Notes on a nanobody against an Immunity protein 35

The nanobody covered a patch of the target built from neighbouring strands and the loops beside them. Greasy and aromatic side chains filled its middle, positively charged ones lined one side, and the chain's tail ran along another.

The target was Immunity protein 35 of a polymorphic toxin system from Spongiactinospora, perhaps only one domain of it. Immunity proteins of this kind protect a cell from its own toxin. Every structure and every binding outcome here was computed, not measured, and any of them could be mistaken. Residues are numbered sequentially along each chain shown.

Target sequence: MSARHVEGTEATMITDAEIHLEKLATELELRGFAVRLRVKEGWSPSLSVTNPKAPVLAEHILVMADAEGQVAFYFPWPMRIAPVTELITAADSVERVLAETGRPPRAVPAAH

Starting nanobody sequence: EVQLVESGGGLVQAGGSLRLSCVASGITISDNLLAWYRQPPGNERDWVATIVGDETFYADSVKGRFTVSRDNAKNTLYLQMNSLEPEDTATYYCWDFQNNIWGQGTLVTVSS

Co-folded model of the target and the binder:
Amino acid sequence: MSARHVEGTEATMITDAEIHLEKLATELELRGFAVRLRVKEGWSPSLSVTNPKAPVLAEHILVMADAEGQVAFYFPWPMRIAPVTELITAADSVERVLAETGRPPRAVPAAH
Amino acid sequence: EVQLVESGGGLVQAGGSLRLSCVASGITISDNLLAWYRQPPGNERDWVATIVGDETFYADSVKGRFTVSRDNAKNTLYLQMNSLEPEDTATYYCWDFQNNIWGQGTLVTVSS
Repeated sequence: MSARHVEGTEATMITDAEIHLEKLATELELRGFAVRLRVKEGWSPSLSVTNPKAPVLAEHILVMADAEGQVAFYFPWPMRIAPVTELITAADSVERVLAETGRPPRAVPAAH
Repeated sequence: EVQLVESGGGLVQAGGSLRLSCVASGITISDNLLAWYRQPPGNERDWVATIVGDETFYADSVKGRFTVSRDNAKNTLYLQMNSLEPEDTATYYCWDFQNNIWGQGTLVTVSS
């Protein structure tokens, strides 16, 4: 019995990223944010999120794998938000960043 | 091995322009997330800009003045800095997300 799954590794990652961003977009839209999912052939998908009550408060969200292979949501300054499997945690974090007050400072990646 | 080497820093008058380069080896930059950071004297390293694919993202403090781009033939990332202000004085670093590798930095000094 083979333990390997070999189908569509590259295509599966792109499709998986889009699916995760769609789920996050749905949750953020339910919370009242304006969202736009951007999908373009040959590019990583991204999610644009705007606070309609304060439109200058806007961010983009990416899906990236870290060096250990864990897939998570990221802001493009690349701050890790939450694993893609923790949708509510991710949405809570995005909501805090896009709040009219209390916006957290951006983190800096550690050097190796 | 992956290496990033910044250059193009120097002394420039306020209002001036400067173009930084980051030459990459060991990776093909067209598919990577790359970012520019800067560290003002005596301060923490701050995010400046990110490029992933053809998408670009900027910190609010540099938006409209700085442009990140790449030349795939030269495997080089650029940061065009216009309308420079004394507050832009910093050591500028390029950073590769996938490998968590920093360059050595290039010093930019903006005099009033």

In the starting model, the binder's Leu33 in CDR1 lay against the target's Met64 and Pro78. From CDR2, Phe57 covered His60 and Pro76, Thr50 hydrogen-bonded to the backbone of Pro76, and Glu55 formed a salt bridge with Arg38. From CDR3, Trp95 rested on Pro78 and Pro109, and Phe97 on Met64 and Tyr74. Framework residues Tyr37, Arg45, Trp47 and Trp102 covered much of the tail and the nearby Trp77. This design was the first parent.

Candidate 1 carried asparagine in place of Asp31 in CDR1 and phenylalanine in place of Val52 in CDR2. Following these swaps, the binder was predicted to bind the target far more strongly. Asp31 had made no steady contact, whereas Asn31 hydrogen-bonded to the target's Glu10. Val52 had only grazed Leu62; Phe52 covered Ser44, Leu62 and Met64. The larger aromatic ring probably suited this mostly greasy spot, though the two swaps were not separated. Both were carried forward.

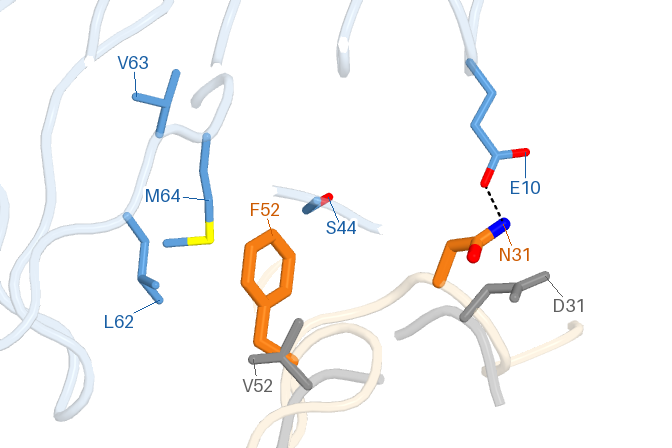
Close-up of phenylalanine in place of Val52 and asparagine in place of Asp31, with the old side chains gray, the new ones orange and the target's Glu10, Ser44, Leu62, Val63 and Met64 blue. Only one of the repeated predictions is pictured each time, with dashes for its possible hydrogen bonds; only those that persist from model to model count as bonds in the text.

Candidate 2 carried aspartate in place of Gly53 in CDR2 and threonine in place of Asn100 in CDR3. Carrying both, the binder was predicted to bind better than the parent. Gly53 had just reached Trp43, while Asp53 formed a salt bridge with Arg4, touched Trp43 and Ser44, and hydrogen-bonded to Ser44 and its backbone. Asn100 had brushed Ala110 and His112; Thr100 gained side-chain and backbone hydrogen bonds with His112. An acid beside Arg4 makes sense by charge, but the credit stays shared. Both swaps were kept.

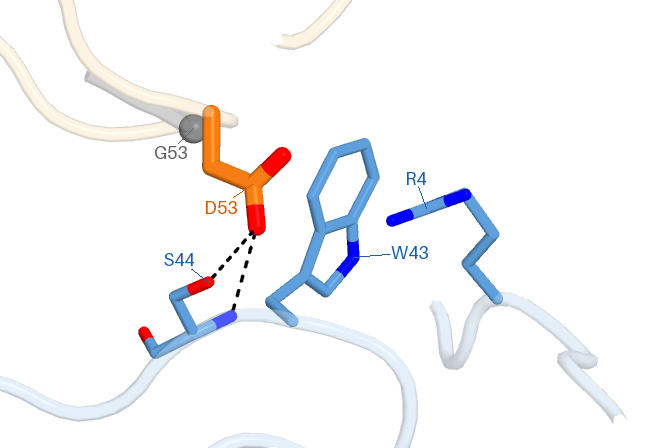
Close-up of aspartate in place of Gly53, with the target's Arg4, Trp43 and Ser44.

Candidate 3 carried isoleucine in place of Leu33 and serine in place of Phe57. For this variant, predicted target affinity versus the parent was far lower. In the parent, Leu33 lay on Met64 and Pro78, and Phe57 on His60, Leu62 and Pro76. The model found no dependable placement for the new binder, so its contacts cannot be read. Small, polar serine probably could not replace the phenylalanine's greasy surface. The parent stayed.

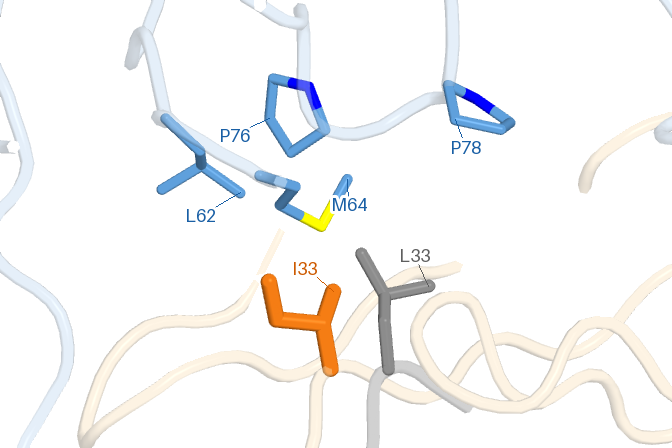
Close-up of isoleucine in place of Leu33, with the target's Leu62, Met64, Pro76 and Pro78.

Candidate 4 carried aspartate in place of Asn31, valine in place of Phe52 and glycine in place of Asp53, restoring three starting residues. Together, within the binding region, they were predicted to disfavor binding strongly. Asn31 had by then only skimmed Arg4 and Glu10, and Asp31 touched nothing steadily. Val52 kept a slight contact with Leu62, and Gly53 lost the salt bridge to Arg4 and the hydrogen bonds at Ser44. The loss of both aromatic and charged contacts probably mattered, in unknown proportions. The parent stayed.

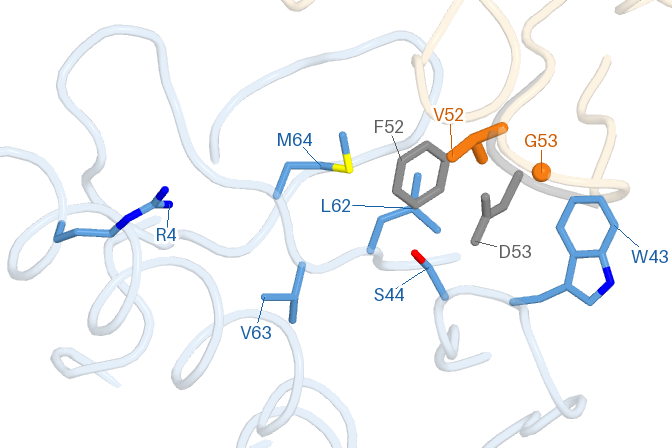
Close-up of valine in place of Phe52 and glycine in place of Asp53, with the target's Arg4, Trp43, Ser44, Leu62, Val63 and Met64.

Candidate 5 carried arginine in place of Leu33 and tyrosine in place of Phe57. Against the target, this form was predicted to perform far worse than the parent. The binder shifted on the surface. Arg33 left Met64 and Pro78 for Trp43 and the backbone of Ser44, while Tyr57 kept Pro76 but traded His60 and Leu62 for Trp77 and Arg103. Phe52 also lost Ser44 and Met64, moving to Ser46 and His60. A charged arginine was probably a poor replacement for leucine in a greasy spot. The parent stayed.

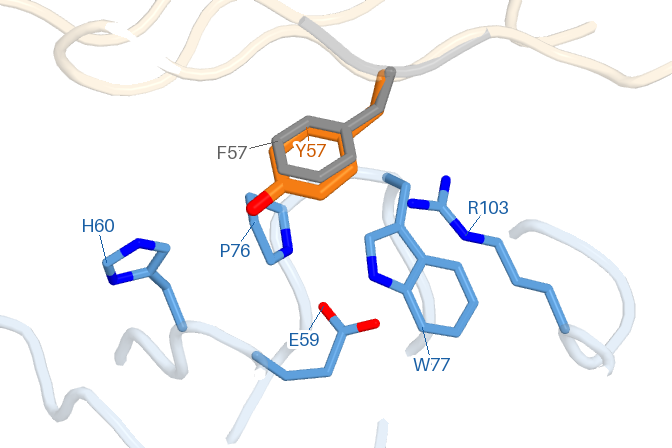
Close-up of tyrosine in place of Phe57, the old binder laid onto the new pose, with the target's Glu59, His60, Pro76, Trp77 and Arg103.

Candidate 6 carried arginine in place of Leu33 and phenylalanine in place of Asp54 in CDR2. If these swaps went ahead, the parent was expected to be much the better binder. Arg33 hydrogen-bonded to Ser44 but gave up Met64 and Pro78. Asp54 had held salt bridges with Arg38 and Lys40 while touching Trp43; Phe54 kept only Trp43. An uncharged ring cannot answer two positive charges, a likely part of the loss. The parent stayed.

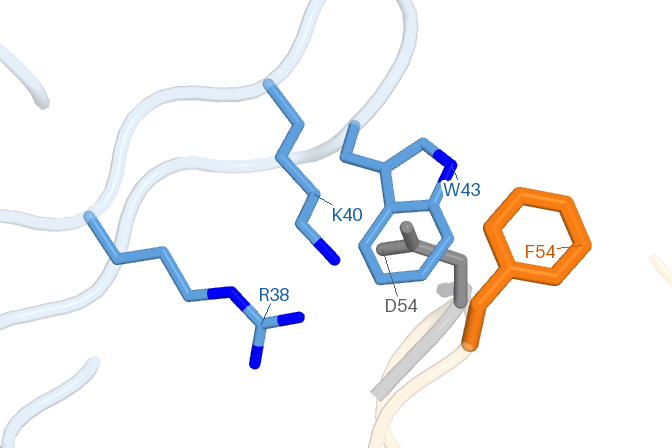
Close-up of phenylalanine in place of Asp54, with the target's Arg38, Lys40 and Trp43.

Candidate 7 carried isoleucine in place of Leu33 and tyrosine in place of Trp95 in CDR3. Following these swaps, the binder was predicted to bind the target more weakly. Ile33 still reached Met64 and Pro78. Tyr95 held Pro109 but lost Pro78, and the unchanged Phe97 lost Met64. The reduced greasy contact may explain the drop, without showing which swap caused it. The parent stayed.

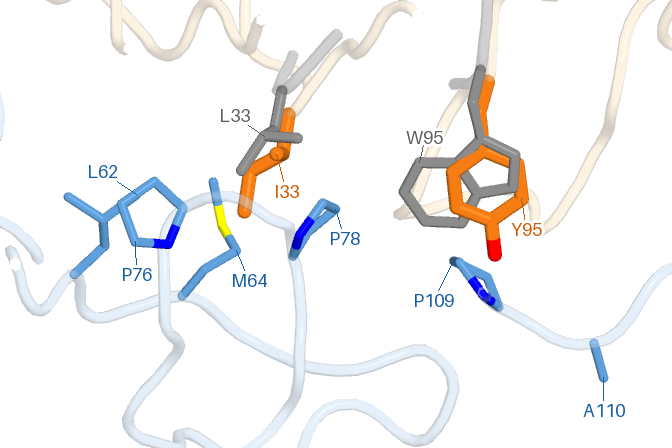
Close-up of isoleucine in place of Leu33 and tyrosine in place of Trp95, with the target's Leu62, Met64, Pro76, Pro78, Pro109 and Ala110.

Candidate 8 carried serine in place of Ala35 in CDR1 and glycine in place of Phe97 in CDR3. Carrying them, the binder was predicted to bind far worse than the parent. Ala35 had no steady target contact, and Ser35 only skimmed Pro76 and Pro78. Phe97 had covered Met64 and Tyr74; Gly97 just brushed Met64. Glycine's lack of a side chain probably left that aromatic contact unfilled, though Ser35 came with it. The parent stayed.

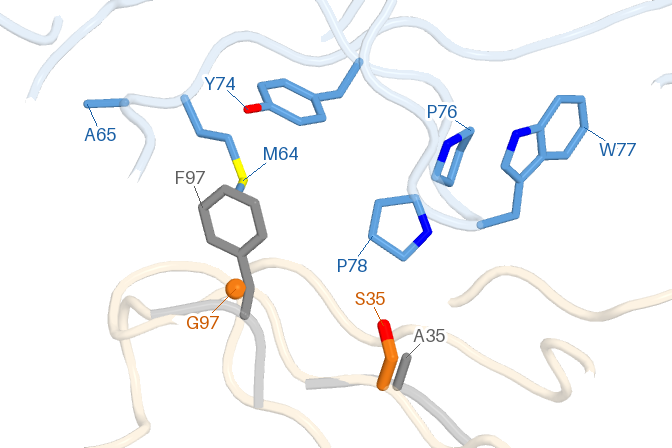
Close-up of glycine in place of Phe97 and serine in place of Ala35, with the target's Met64, Ala65, Tyr74, Pro76, Trp77 and Pro78.

Candidate 9 carried tyrosine in place of Phe52, leucine in place of Trp95 and valine in place of Ile101 in CDR3. For this variant, predicted target affinity versus the parent was higher. Tyr52 kept Ser44, Leu62 and Met64. Leu95 kept Pro109 but gave up Pro78, and Val101 lightly met Ala111 and His112, where Ile101 had no steady contact. Thr100 also reached Ala111, while Trp102 exchanged a hydrogen bond to the backbone of Pro109 for a backbone-to-backbone one with His112. These mixed changes do not clearly explain the gain. All three swaps were carried forward.

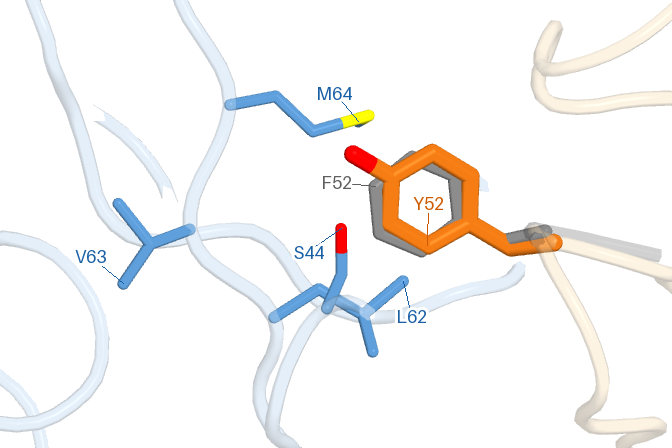
Close-up of tyrosine in place of Phe52, with the target's Ser44, Leu62, Val63 and Met64.

Candidate 10 carried histidine in place of Asp54 and proline in place of Val101. Within the binding region, the pair was predicted to disfavor binding strongly. His54 still met Trp43 but lost the salt bridges to Arg38 and Lys40, and Pro101 made no steady contact. The pose shifted: Tyr37 left Trp77 and Pro109, and Arg45 left Val108. Losing the acid opposite two positive residues probably hurt, but proline's share is unknown. The parent stayed.

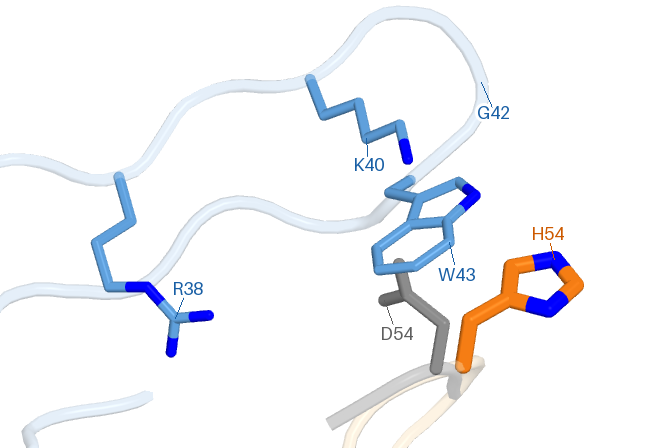
Close-up of histidine in place of Asp54, with the target's Arg38, Lys40, Gly42 and Trp43.

Candidate 11 carried aspartate in place of Thr50, histidine in place of Asp53 and leucine in place of Glu55, all in CDR2. Against the target, this form was predicted to perform far worse than the parent. Asp50 lost the hydrogen bond to the backbone of Pro76. His53 stayed near Trp43 and Ser44 without the hydrogen bonds of Asp53, whose salt bridge to Arg4 was already absent from this parent. Leu55 lost the salt bridge to Arg38 and the hydrogen bond to Ser46. The shared loss of polar contacts is a plausible reason. The parent stayed.

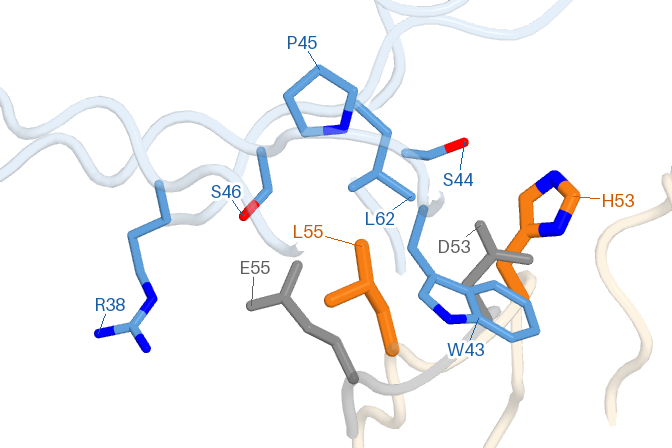
Close-up of leucine in place of Glu55 and histidine in place of Asp53, with the target's Arg38, Trp43, Ser44, Pro45, Ser46 and Leu62.

Candidate 12 carried asparagine in place of Leu33 and tryptophan in place of Glu55. If these swaps went ahead, the parent was expected to be by far the better binder. Asn33 only skimmed Met64. Trp55 covered Arg38, Lys40 and Trp43 and hydrogen-bonded to the backbone of Ser44, but the salt bridge of Glu55 was gone, as were those of Asp54 to Arg38 and Lys40. The new aromatic surface probably did not repay the lost charge pairing. The parent stayed.

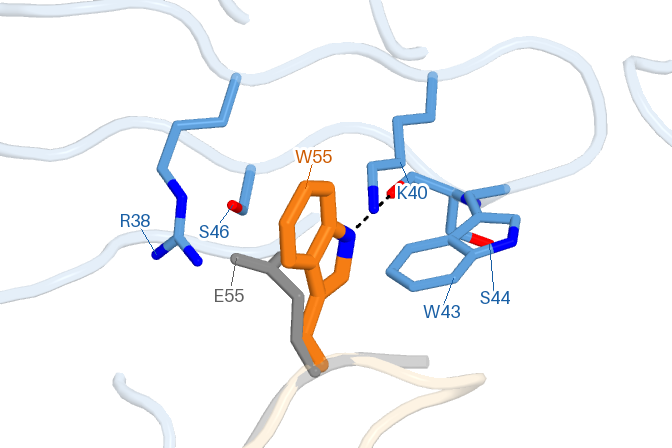
Close-up of tryptophan in place of Glu55, with the target's Arg38, Lys40, Trp43, Ser44 and Ser46.

Candidate 13 carried glutamate in place of Tyr52 and glutamine in place of Leu95. Following these swaps, the binder was predicted to bind the target far more weakly. Tyr52 had covered Ser44, Leu62 and Met64, and Leu95 had met Pro109. No trustworthy pose emerged for the new pair. A charged glutamate was probably unsuited to the place beside Leu62 and Met64. The parent stayed.

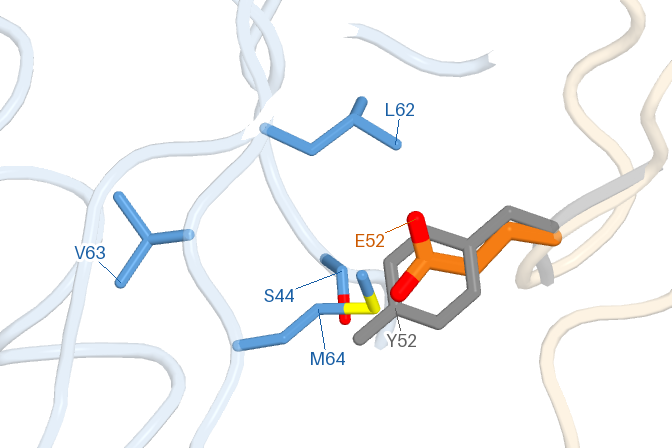
Close-up of glutamate in place of Tyr52, the variant laid onto the earlier design's pose, with the target's Ser44, Leu62, Val63 and Met64.

Candidate 14 carried arginine in place of Leu33 and tryptophan in place of Phe97. Carrying them, the binder was predicted to bind far worse than the parent. Leu33 had lain on Met64 and Pro78, and Phe97 on Met64, Tyr74 and Pro78. The new complex could not be placed reliably. Arginine's charge probably suited that greasy area badly; whether the bulkier tryptophan also hurt cannot be told. The parent stayed.

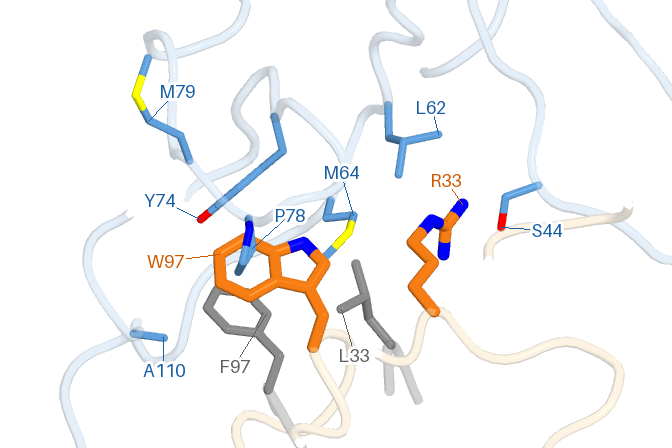
Close-up of tryptophan in place of Phe97 and arginine in place of Leu33, with the target's Ser44, Leu62, Met64, Tyr74, Pro78, Met79 and Ala110.

Candidate 15 carried aspartate in place of Thr50 and glutamine in place of Phe57. For this variant, predicted target affinity versus the parent was far lower. The binder settled in a different pose, where Asp50 formed a salt bridge with Arg38 and a hydrogen bond with His60, and Gln57 hydrogen-bonded to Ser48. These polar contacts probably did not make up for the greasy surface of Phe57. The parent stayed.

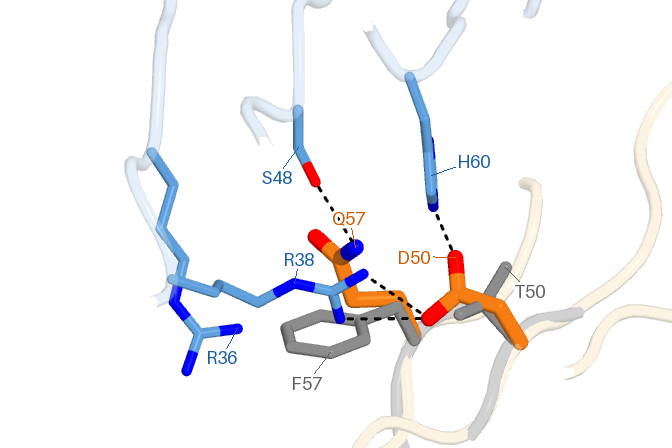
Close-up of glutamine in place of Phe57 and aspartate in place of Thr50, the old binder laid onto the new pose, with the target's Arg36, Arg38, Ser48 and His60.

Candidate 16 carried aspartate in place of Leu33, serine in place of Asp53 and isoleucine in place of Leu95. Within the binding region, the three were predicted to disfavor binding strongly. The parent had Leu33 on Met64 and Pro78, Asp53 hydrogen-bonded at Ser44, and Leu95 on Pro109. The model gave no reliable view of what replaced them. A charged aspartate at position 33 was probably a poor match for its greasy neighbours. The parent stayed.

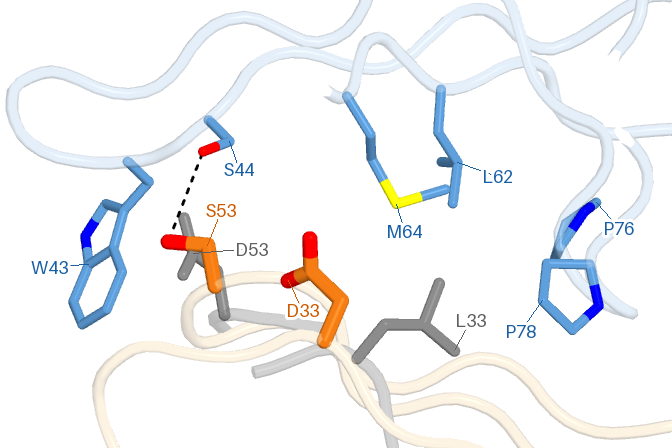
Close-up of serine in place of Asp53 and aspartate in place of Leu33, with the target's Trp43, Ser44, Leu62, Met64, Pro76 and Pro78.

Candidate 17 carried histidine in place of Asp54, isoleucine in place of Phe57 and methionine in place of Phe97. Against the target, this form was predicted to perform far worse than the parent. The swaps removed the acid facing Arg38 and Lys40 and two aromatic rings, one over His60, Leu62 and Pro76, the other over Met64, Tyr74 and Pro78. No dependable pose was found. Losing charge and aromatic surface together probably weakened the fit. The parent stayed.

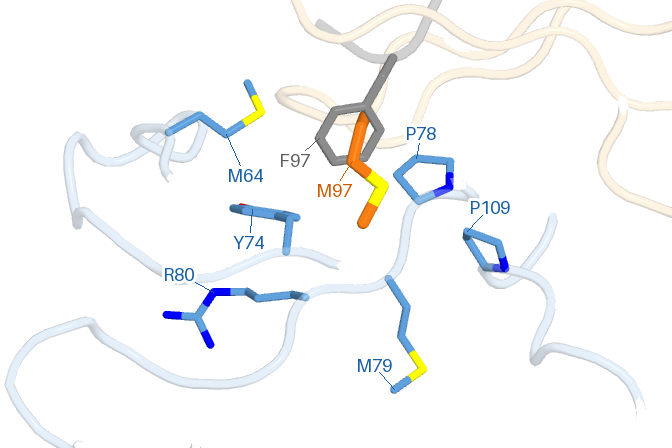
Close-up of methionine in place of Phe97, with the target's Met64, Tyr74, Pro78, Met79, Arg80 and Pro109.

The best design overall was candidate 9, predicted to bind far more strongly than the starting nanobody. It differed from the start by Asn31, Tyr52, Asp53, Leu95, Thr100 and Val101.

Best nanobody sequence: EVQLVESGGGLVQAGGSLRLSCVASGITISNNLLAWYRQPPGNERDWVATIYDDETFYADSVKGRFTVSRDNAKNTLYLQMNSLEPEDTATYYCLDFQNTVWGQGTLVTVSS

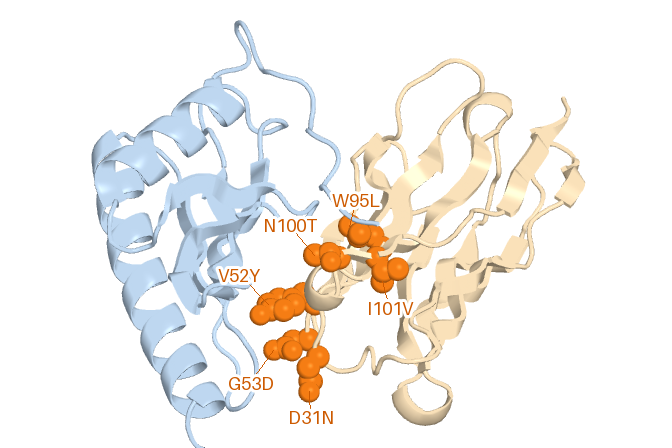
The whole final complex, with the target pale blue, the binder pale orange and the side chains that differ from the start shown as orange spheres.

What this target wants, as far as the predictions go, is a greasy centre with acids beside it. They favor leucine at binder position 33, against Met64 and Pro78; arginine, asparagine and aspartate there all came with large losses. They favor an aromatic residue at 52, where phenylalanine and tyrosine both appeared in improved designs, while valine and glutamate did not. Phenylalanine is favored at 57 and 97, and no replacement tried at either was in an improved design, not even tyrosine at 57 or tryptophan at 97.

Acids are favored at 53, by Trp43 and Ser44; at 54, facing Arg38 and Lys40; and at 55, facing Arg38. Thr50 looks worth keeping for its hydrogen bond to the backbone of Pro76. Along the tail, Thr100 and Trp102 reach Ala111 and His112, and Leu95 meets Pro109. The predictions advise against charge in the greasy centre, against trading the acids for neutral side chains or histidine, and against shrinking the central aromatics. Every candidate changed at least two residues, so each lesson about a single position remains tentative.